# Reading a minibinder's interface, mutation by mutation

The starting design is a 63-residue minibinder that lays two helices across a largely helical surface. Its target is a type I restriction-modification system subunit M N-terminal domain-containing protein from Thiolapillus sp., possibly just one domain of it.

Target sequence: MNQKNLDTEIWAVADLLRGDFKQSEFGKIILPFTVLRRLECVLEPTREAVLEQYEAIRNDDLDQDLILPGIARAPFYNTSKFSLATLGSTSTRHNLEEYISRFSANARQIFDEFSFSNWIDKLDQHDLLYLVVKEFRGIDLHPDR

Starting design: QPRFVEPVLEPIKQFEAAYPRANGTDDDRDYKKALIEAIQEILRPLDDHLKDFRDRAGKARKQ

Predicted starting complex, target first:
């Protein structure tokens, strides 16, 4: 039996980090990835509608922060075509940074508080970034309860 | 409309201040438990704001 739950998935990520990172550093990697995956899950049901509207208004003099959250049905949104599942293994760092950069400013500010770009770079330097992304893309964090 | 980020940032700062102490031993089970609890404390404000946003959007459409 293989019931993946949050405890099991977090433990699997911690094991990936254990040779290259101190235990005090695990939270600095795992917490922002967990937030990222939760935001992705929240946005998934409306993702196509948001991208369609973004393409329709991107060249207009309109405030996207007044329009896109209503379509996303969330106080934040993302205009990237990437997801954690589509970053690929050959340009993972660049594609992940592009994905994060396309969040509305309020969500990006959360990742700035974590200094997440620095930890993404460290994971990439250790050849662990794609493996960590692969673990998180499989975690279901849809808020339905 | 309330800002999304400000109610989330304070629990994050409180967690970071407390996290090294909760980590404090060689026991991986204590560390895992502390990390799972920290995840829940960060995700809860996000969930609260999502619900609040959707509740307000529902009221606006009815008016």
């Amino acid at each position: 039996m293989n019931q993946k739950n949050l405890d099991t998935e977090i433990w699997a990520v911690a094991d990936l980090l254990r040779g290259d990172f101190k235990q005090s550093e695990f939270g600095k990697i795992i917490l922002p990835f967990t937030v990222l995956r939760r935001l992705e899950c929240v946005l998934e049901p409306t993702r196509e509608a948001v991208l369609e509207q973004y393409e329709a208004i991107r060249n207009d003099d309109l405030d996207q922060d007044l329009i896109l959250p209503g379509i996303a049905r969330a106080p934040f949104y993302n205009t990237s075509k990437f997801s954690l599942a589509t970053l690929g293994s050959t340009s993972t760092r660049h594609n992940l940074e592009e994905y994060i950069s396309r969040f509305s400013a309020n969500a990006r500010q959360i990742f700035d508080e974590f200094s997440f770009s620095n930890w993404i770079d460290k994971l990439d330097q250790h050849d662990l970034l794609y493996l960590v992304v692969k673990e998180f893309r499989g975690i279901d964090l849809h808020p339905d309860r | 409309q309330p800002r999304f980020v400000e109610p989330v940032l304070e629990p994050i700062k409180q967690f970071e201040a407390a996290y090294p102490r909760a980590n404090g031993t060689d026991d991986d089970r204590d560390y895992k438990k502390a990390l799972i609890e920290a995840i829940q404390e960060i995700l809860r404000p996000l969930d609260d704001h999502l619900k609040d946003f959707r509740d307000r959007a529902g009221k606006a459409r009815k008016q």

The binder's first helix rests mainly on target N106 through F114. Its second runs from target W11 and R18, past L31 and R38, to the loop around R73. All structures and outcomes here are computed, and none has been confirmed by experiment. Each variant is built on and compared with the best design so far, the incumbent.

## I to Y at position 42

What does tyrosine do midway along the second helix? It is predicted to weaken binding. Isoleucine rests on target L31, whereas tyrosine reaches V35 and F114. Its bulk or polar hydroxyl may suit this greasy patch poorly, and isoleucine stays.

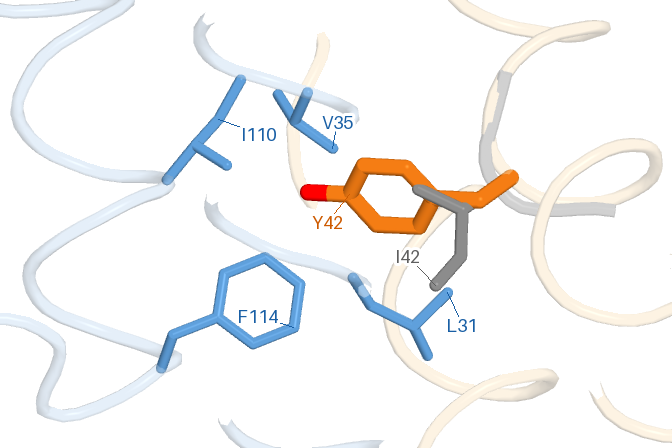
I to Y at position 42 near target L31, V35 and F114, with the old side chain gray, the new one orange and target residues blue. Only one of the repeated predictions is pictured each time, with dashes for its possible hydrogen bonds; the text follows the consensus of the predictions, so the two can differ.

## F to W at position 53

Does a larger ring matter late in the second helix? Predicted binding hardly changes. Tryptophan covers target P69, R73, A74 and P75 just as phenylalanine does, so the extra size apparently adds little. Phenylalanine remains.

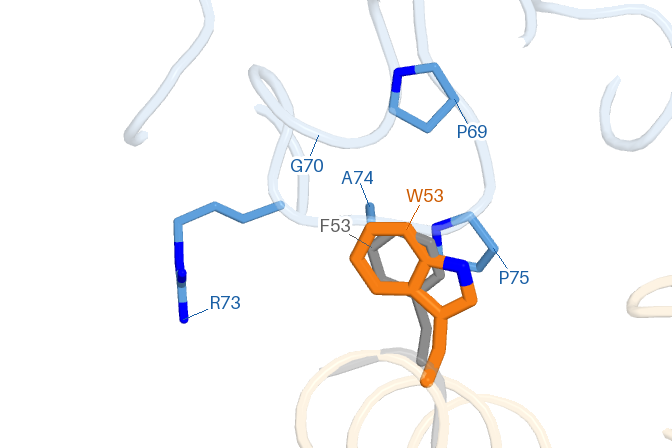
F to W at position 53, beside target P69, R73, A74 and P75.

## R to H at position 54

Can histidine replace the neighboring arginine? The variant is expected to reduce affinity and is set aside. Both residues hydrogen-bond to the backbone of target R73, but only arginine also lies against that residue, so its length probably matters.

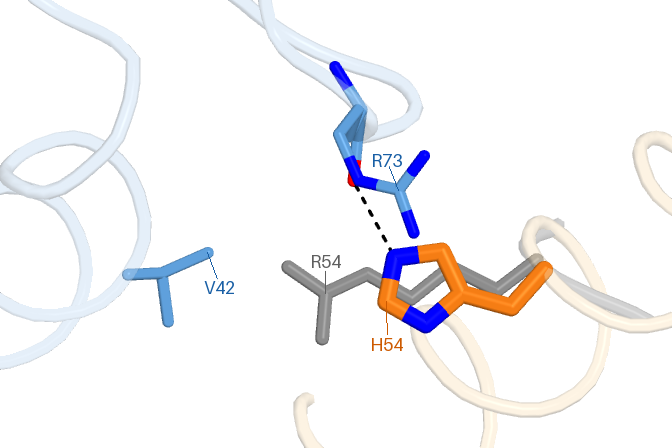
R to H at position 54, with target V42 and R73.

## F to L at position 53

What about leucine in place of the ring? It is predicted to bind worse. Leucine keeps target A74 and P75 but loses P69 and R73, and binder R54 loses its hydrogen bond. A broad, flat side chain seems to span this site better, and phenylalanine stays.

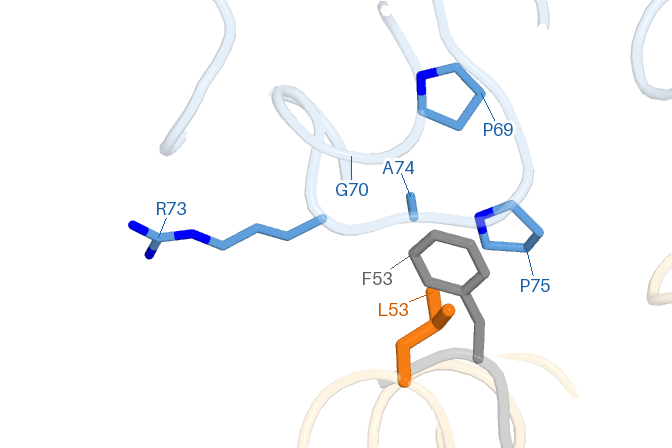
F to L at position 53, beside target P69, R73, A74 and P75.

## I to F at position 36

How does a ring fare earlier in the second helix? It is predicted to boost binding, giving a new incumbent. Isoleucine touches target L6, D7 and I10; phenylalanine keeps only D7, while binder L35 gains target W11. Neighboring side chains may settle more snugly, though the contacts offer no clear explanation.

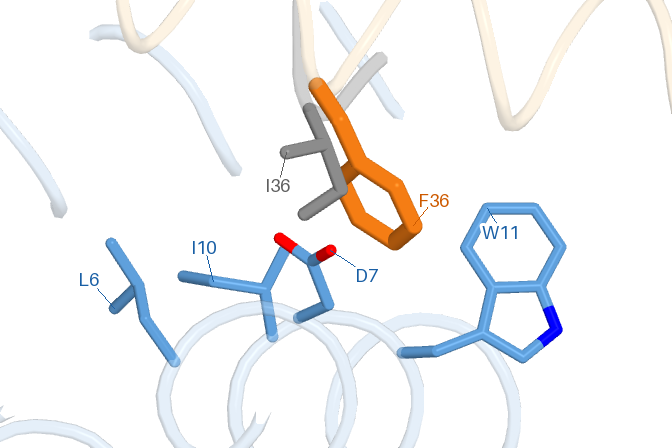
I to F at position 36, with target L6, D7, I10 and W11.

## F to W at position 53, alongside F36

Does tryptophan behave differently in this background? Again, expected affinity is about the same. It meets the same target residues as phenylalanine, while binder H49 slips off target P75. The incumbent stands.

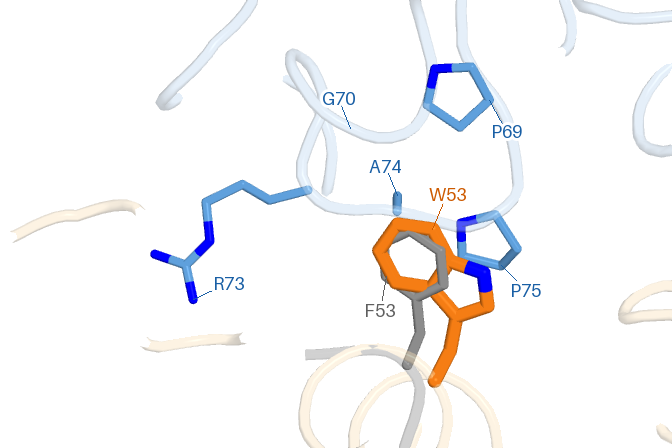
F to W at position 53, against target P69, R73, A74 and P75.

## Y to F at position 19

Does this hydroxyl in the binder's connecting loop matter? Removing it leaves predicted binding essentially level. Either ring merely grazes target S24, so there seems little to gain or lose. Tyrosine is retained.

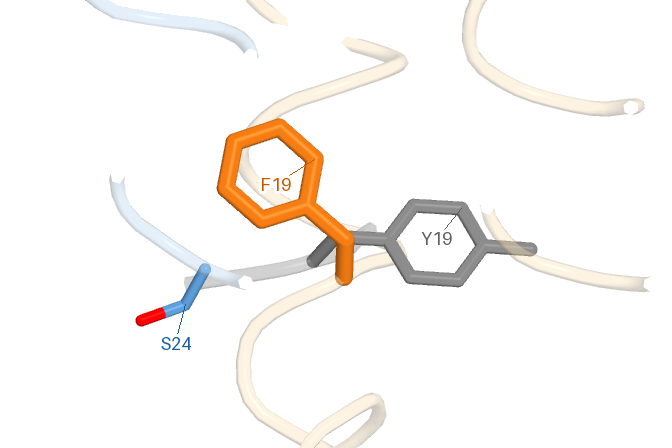
Y to F at position 19, near target S24.

## V to N at position 5, Y to F at 19, F to Y at 36, R to K at 54

What happens when both helices and the loop change together? The variant is far less likely to bind, by the model, and is dropped. N5 adds hydrogen bonds to target N106 and Q109, Y36 moves from target D7 to L6 and I10, and F19 remains peripheral. K54 loses the hydrogen bond to target R73, and binder L35 leaves target W11. No single mutation can be blamed, but new hydrogen bonds clearly guarantee nothing.

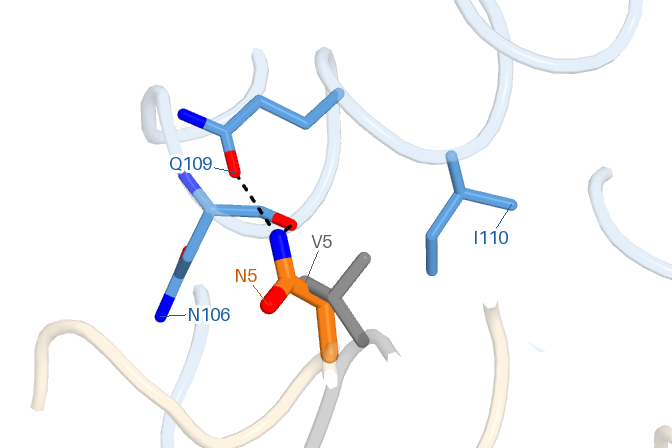
V to N at position 5, with target N106, Q109 and I110.

## D to G at position 28, I to V at 42, L to I at 50, F to M at 53

How does the second helix take this set? It is predicted to diminish binding, so the incumbent holds. G28 has no side chain to offer, V42 gives up target L31, I50 trades target A74 for P75 and F76, and M53 loses target P69. Thinner packing is a plausible shared cause.

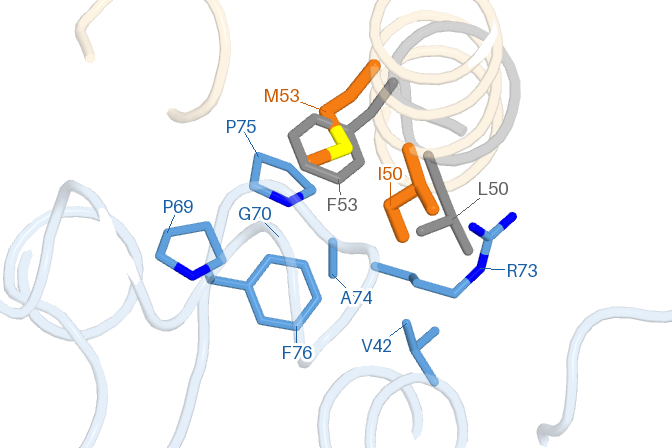
F to M at position 53 and L to I at 50, with target V42, P69, A74, P75 and F76.

## D to E at position 28

What is an extra methylene worth at the start of the second helix? It is expected to enhance affinity, and this variant becomes the incumbent. In the previous incumbent, aspartate only skims target W11, R18 and Q23. Glutamate lies against W11 and forms a salt bridge with R18, suggesting that the same charge works better with more reach.

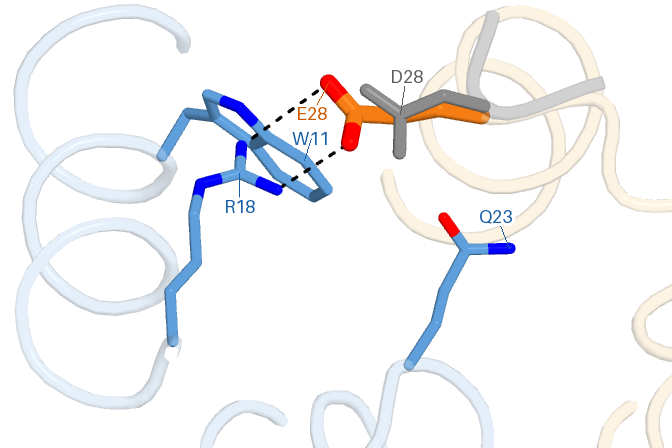
D to E at position 28, with target W11, R18 and Q23.

## I to L at position 42

Does the branching of this side chain matter? Predicted binding is much the same, and isoleucine stays. Leucine shifts from target L31 to V35. Since tyrosine also left L31, its poorer result probably reflects size or polarity more than that lost contact.

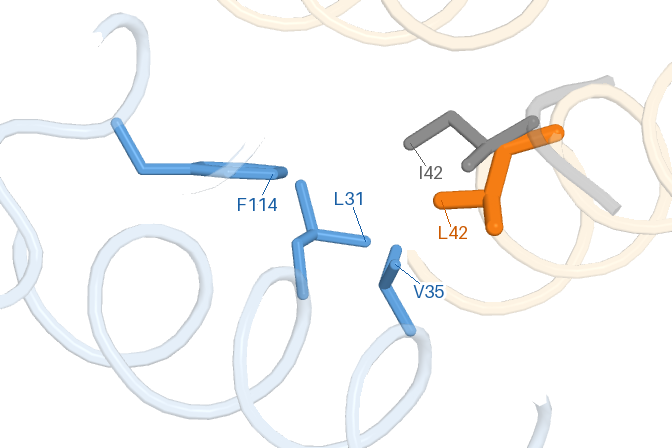
I to L at position 42, with target L31, V35 and F114.

## D to F at position 47

Can a ring replace this acid on the second helix? The mutation is predicted to weaken binding and is discarded. Phenylalanine finds target P143 but forfeits the salt bridge to R38, while binder L35 and F36 lose target W11. The new nonpolar contact seems a poor exchange for the charge pair.

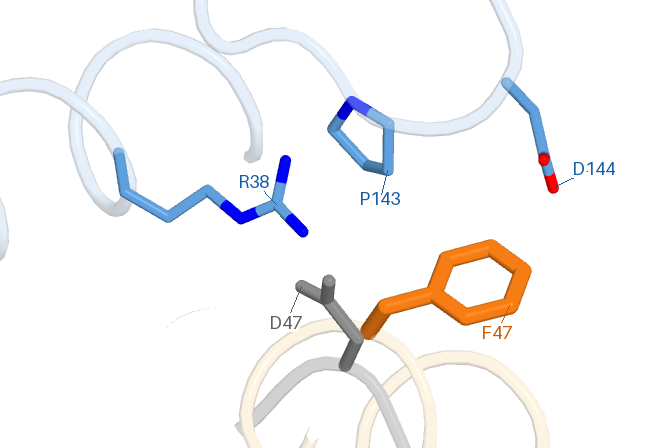
D to F at position 47, with target R38, P143 and D144.

## E to Q at position 16, A to K at 18, N to D at 23, K to N at 62

What follows from changes in the first helix, loop and tail? Together they are predicted to strengthen binding, and all pass into the new incumbent. Position 16 goes from brushing target K28 and F114 to brushing E113 and F114; the others have no lasting target contact before or after. The contacts do not explain the gain, and no mutation can claim it alone.

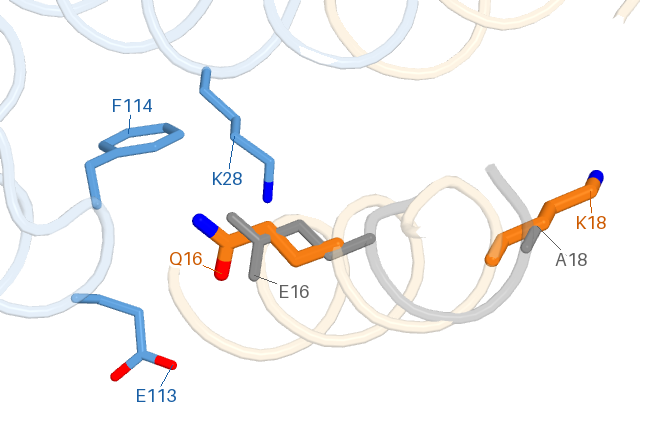
E to Q at position 16 and A to K at 18, with target K28, E113 and F114.

## K to L at position 32

How does leucine compare with lysine early in the second helix? It is predicted to bind worse, so lysine remains. Leucine adds target I10 and A14 to the existing W11 contact, but binder E28, Y31 and L35 all lose W11. Its branched shape may disturb the cluster around that ring.

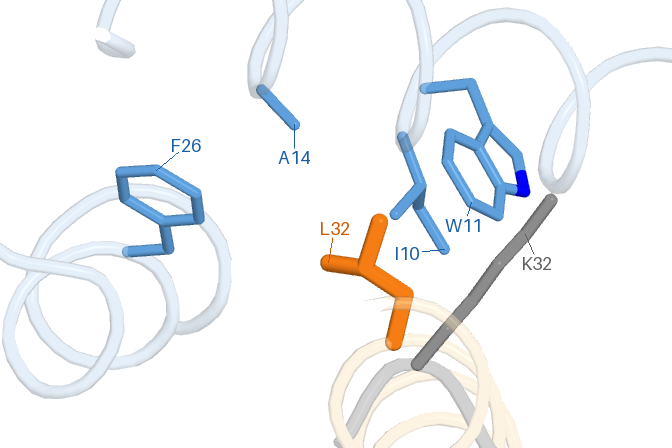
K to L at position 32, with target I10, W11 and A14.

## I to V at position 12, K to L at 32, F to Y at 53, R to F at 54

And if that leucine comes with these other mutations? Expected affinity falls sharply, and the incumbent stays. V12 loses target E113, L32 adds target A14, and binder E28 again leaves target W11. Y53 swaps packing against target P69 for a hydrogen bond to its backbone, while F54 cannot donate one to target R73. The cost may be spread across several sites.

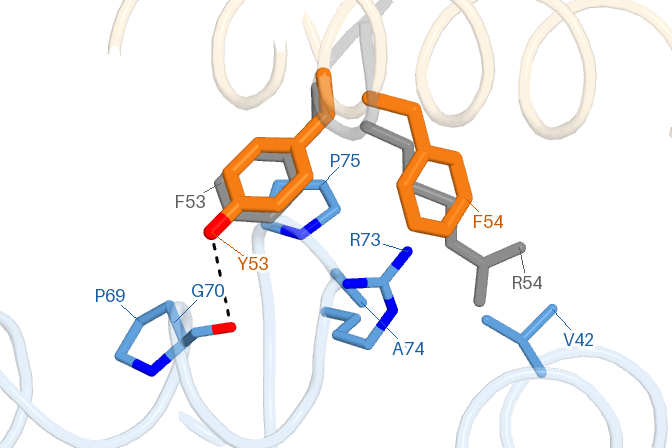
F to Y at position 53 and R to F at 54, with target P69, R73, A74 and P75.

## F to V at position 53

Is valine enough here? By the model, the variant is less likely to bind, and it is not kept. Valine makes no sustained target contact, and binder R54 no longer lies against target R73. As with leucine, too little reach is the likely reason.

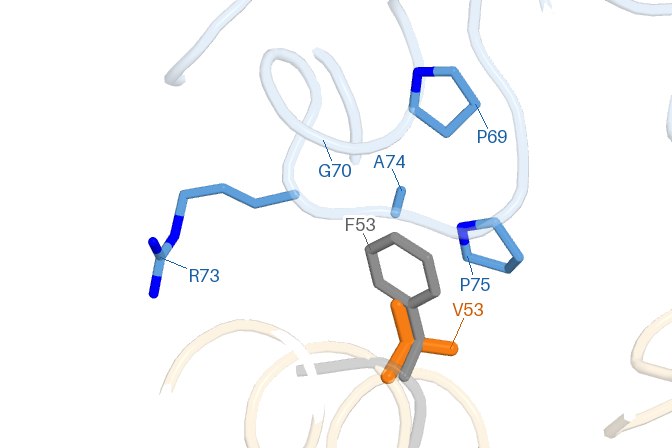
F to V at position 53, beside target P69, R73, A74 and P75.

## L to R at position 9, I to V at 12, E to Q at 28, I to V at 42

What comes of shifting charges while trimming side chains? The combination is predicted to diminish binding, leaving the incumbent in place. R9 gains a salt bridge to target E113 but loses I110, and Q28 exchanges the salt bridge to target R18 for a hydrogen bond. V12 loses target E113, and V42 only skims target L31. Their separate effects are unresolved.

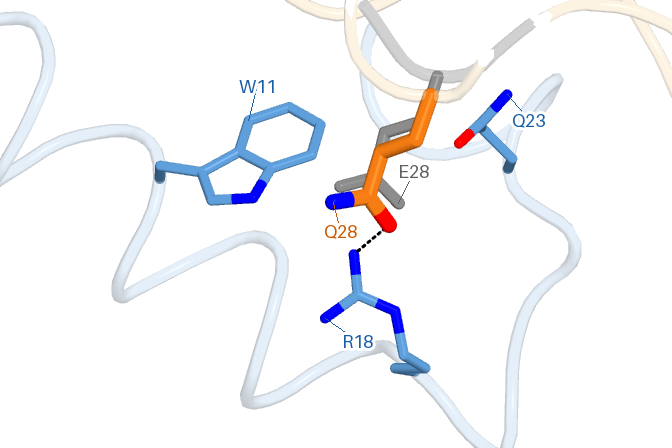
E to Q at position 28, with target W11, R18 and Q23.

## F to W at position 15

Does a bigger ring matter on the first helix? Predicted binding barely moves, so phenylalanine stays. Both rings rest on target G27 and L31, and a new hydrogen bond from binder Q16 to target K28 brings no evident benefit.

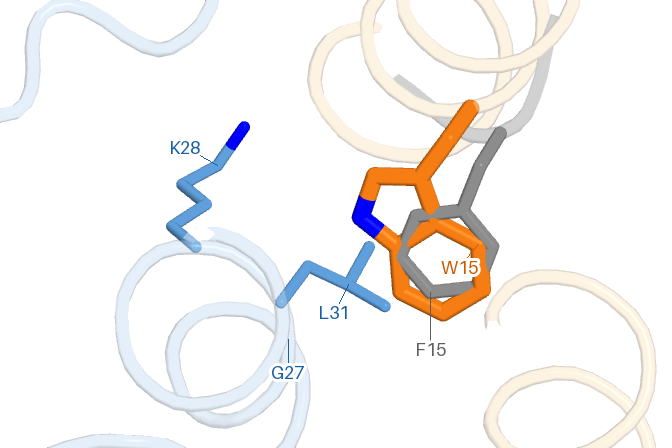
F to W at position 15, with target G27, K28 and L31.

## The final design and what the target wants

The best design carries F36, E28, and the group Q16, K18, D23 and N62. It is predicted to bind far better than the start, with a confidently modelled interface.

Final design: QPRFVEPVLEPIKQFQAKYPRADGTDDERDYKKALFEAIQEILRPLDDHLKDFRDRAGKARNQ

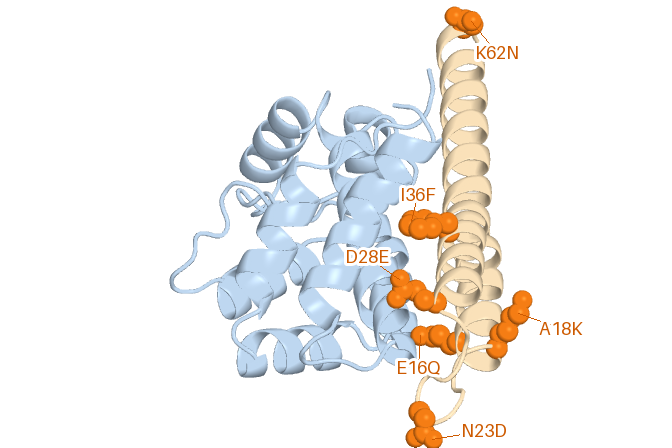
The final complex, with the target pale blue, the binder pale orange and side chains that differ from the start as orange spheres.

The modelled interface rests on nonpolar packing: binder F4, V8, L9 and I12 around target I110 and F114, and binder F15, L35, I39 and I42 on target L31. Around target W11, the predictions favor binder F36 and K32, with Y31 and L35 alongside. They favor glutamate at binder position 28 for target R18, and aspartate at 47 for target R38. By the target's R73 loop, they favor phenylalanine or tryptophan at binder position 53 and arginine at 54. Position 42 accepts isoleucine or leucine.

The predictions argue against smaller aliphatic residues at 53, histidine at 54, tyrosine at 42, leucine at 32 and phenylalanine at 47. Above all, they discourage adding a contact at the expense of an existing salt bridge or well-packed cluster.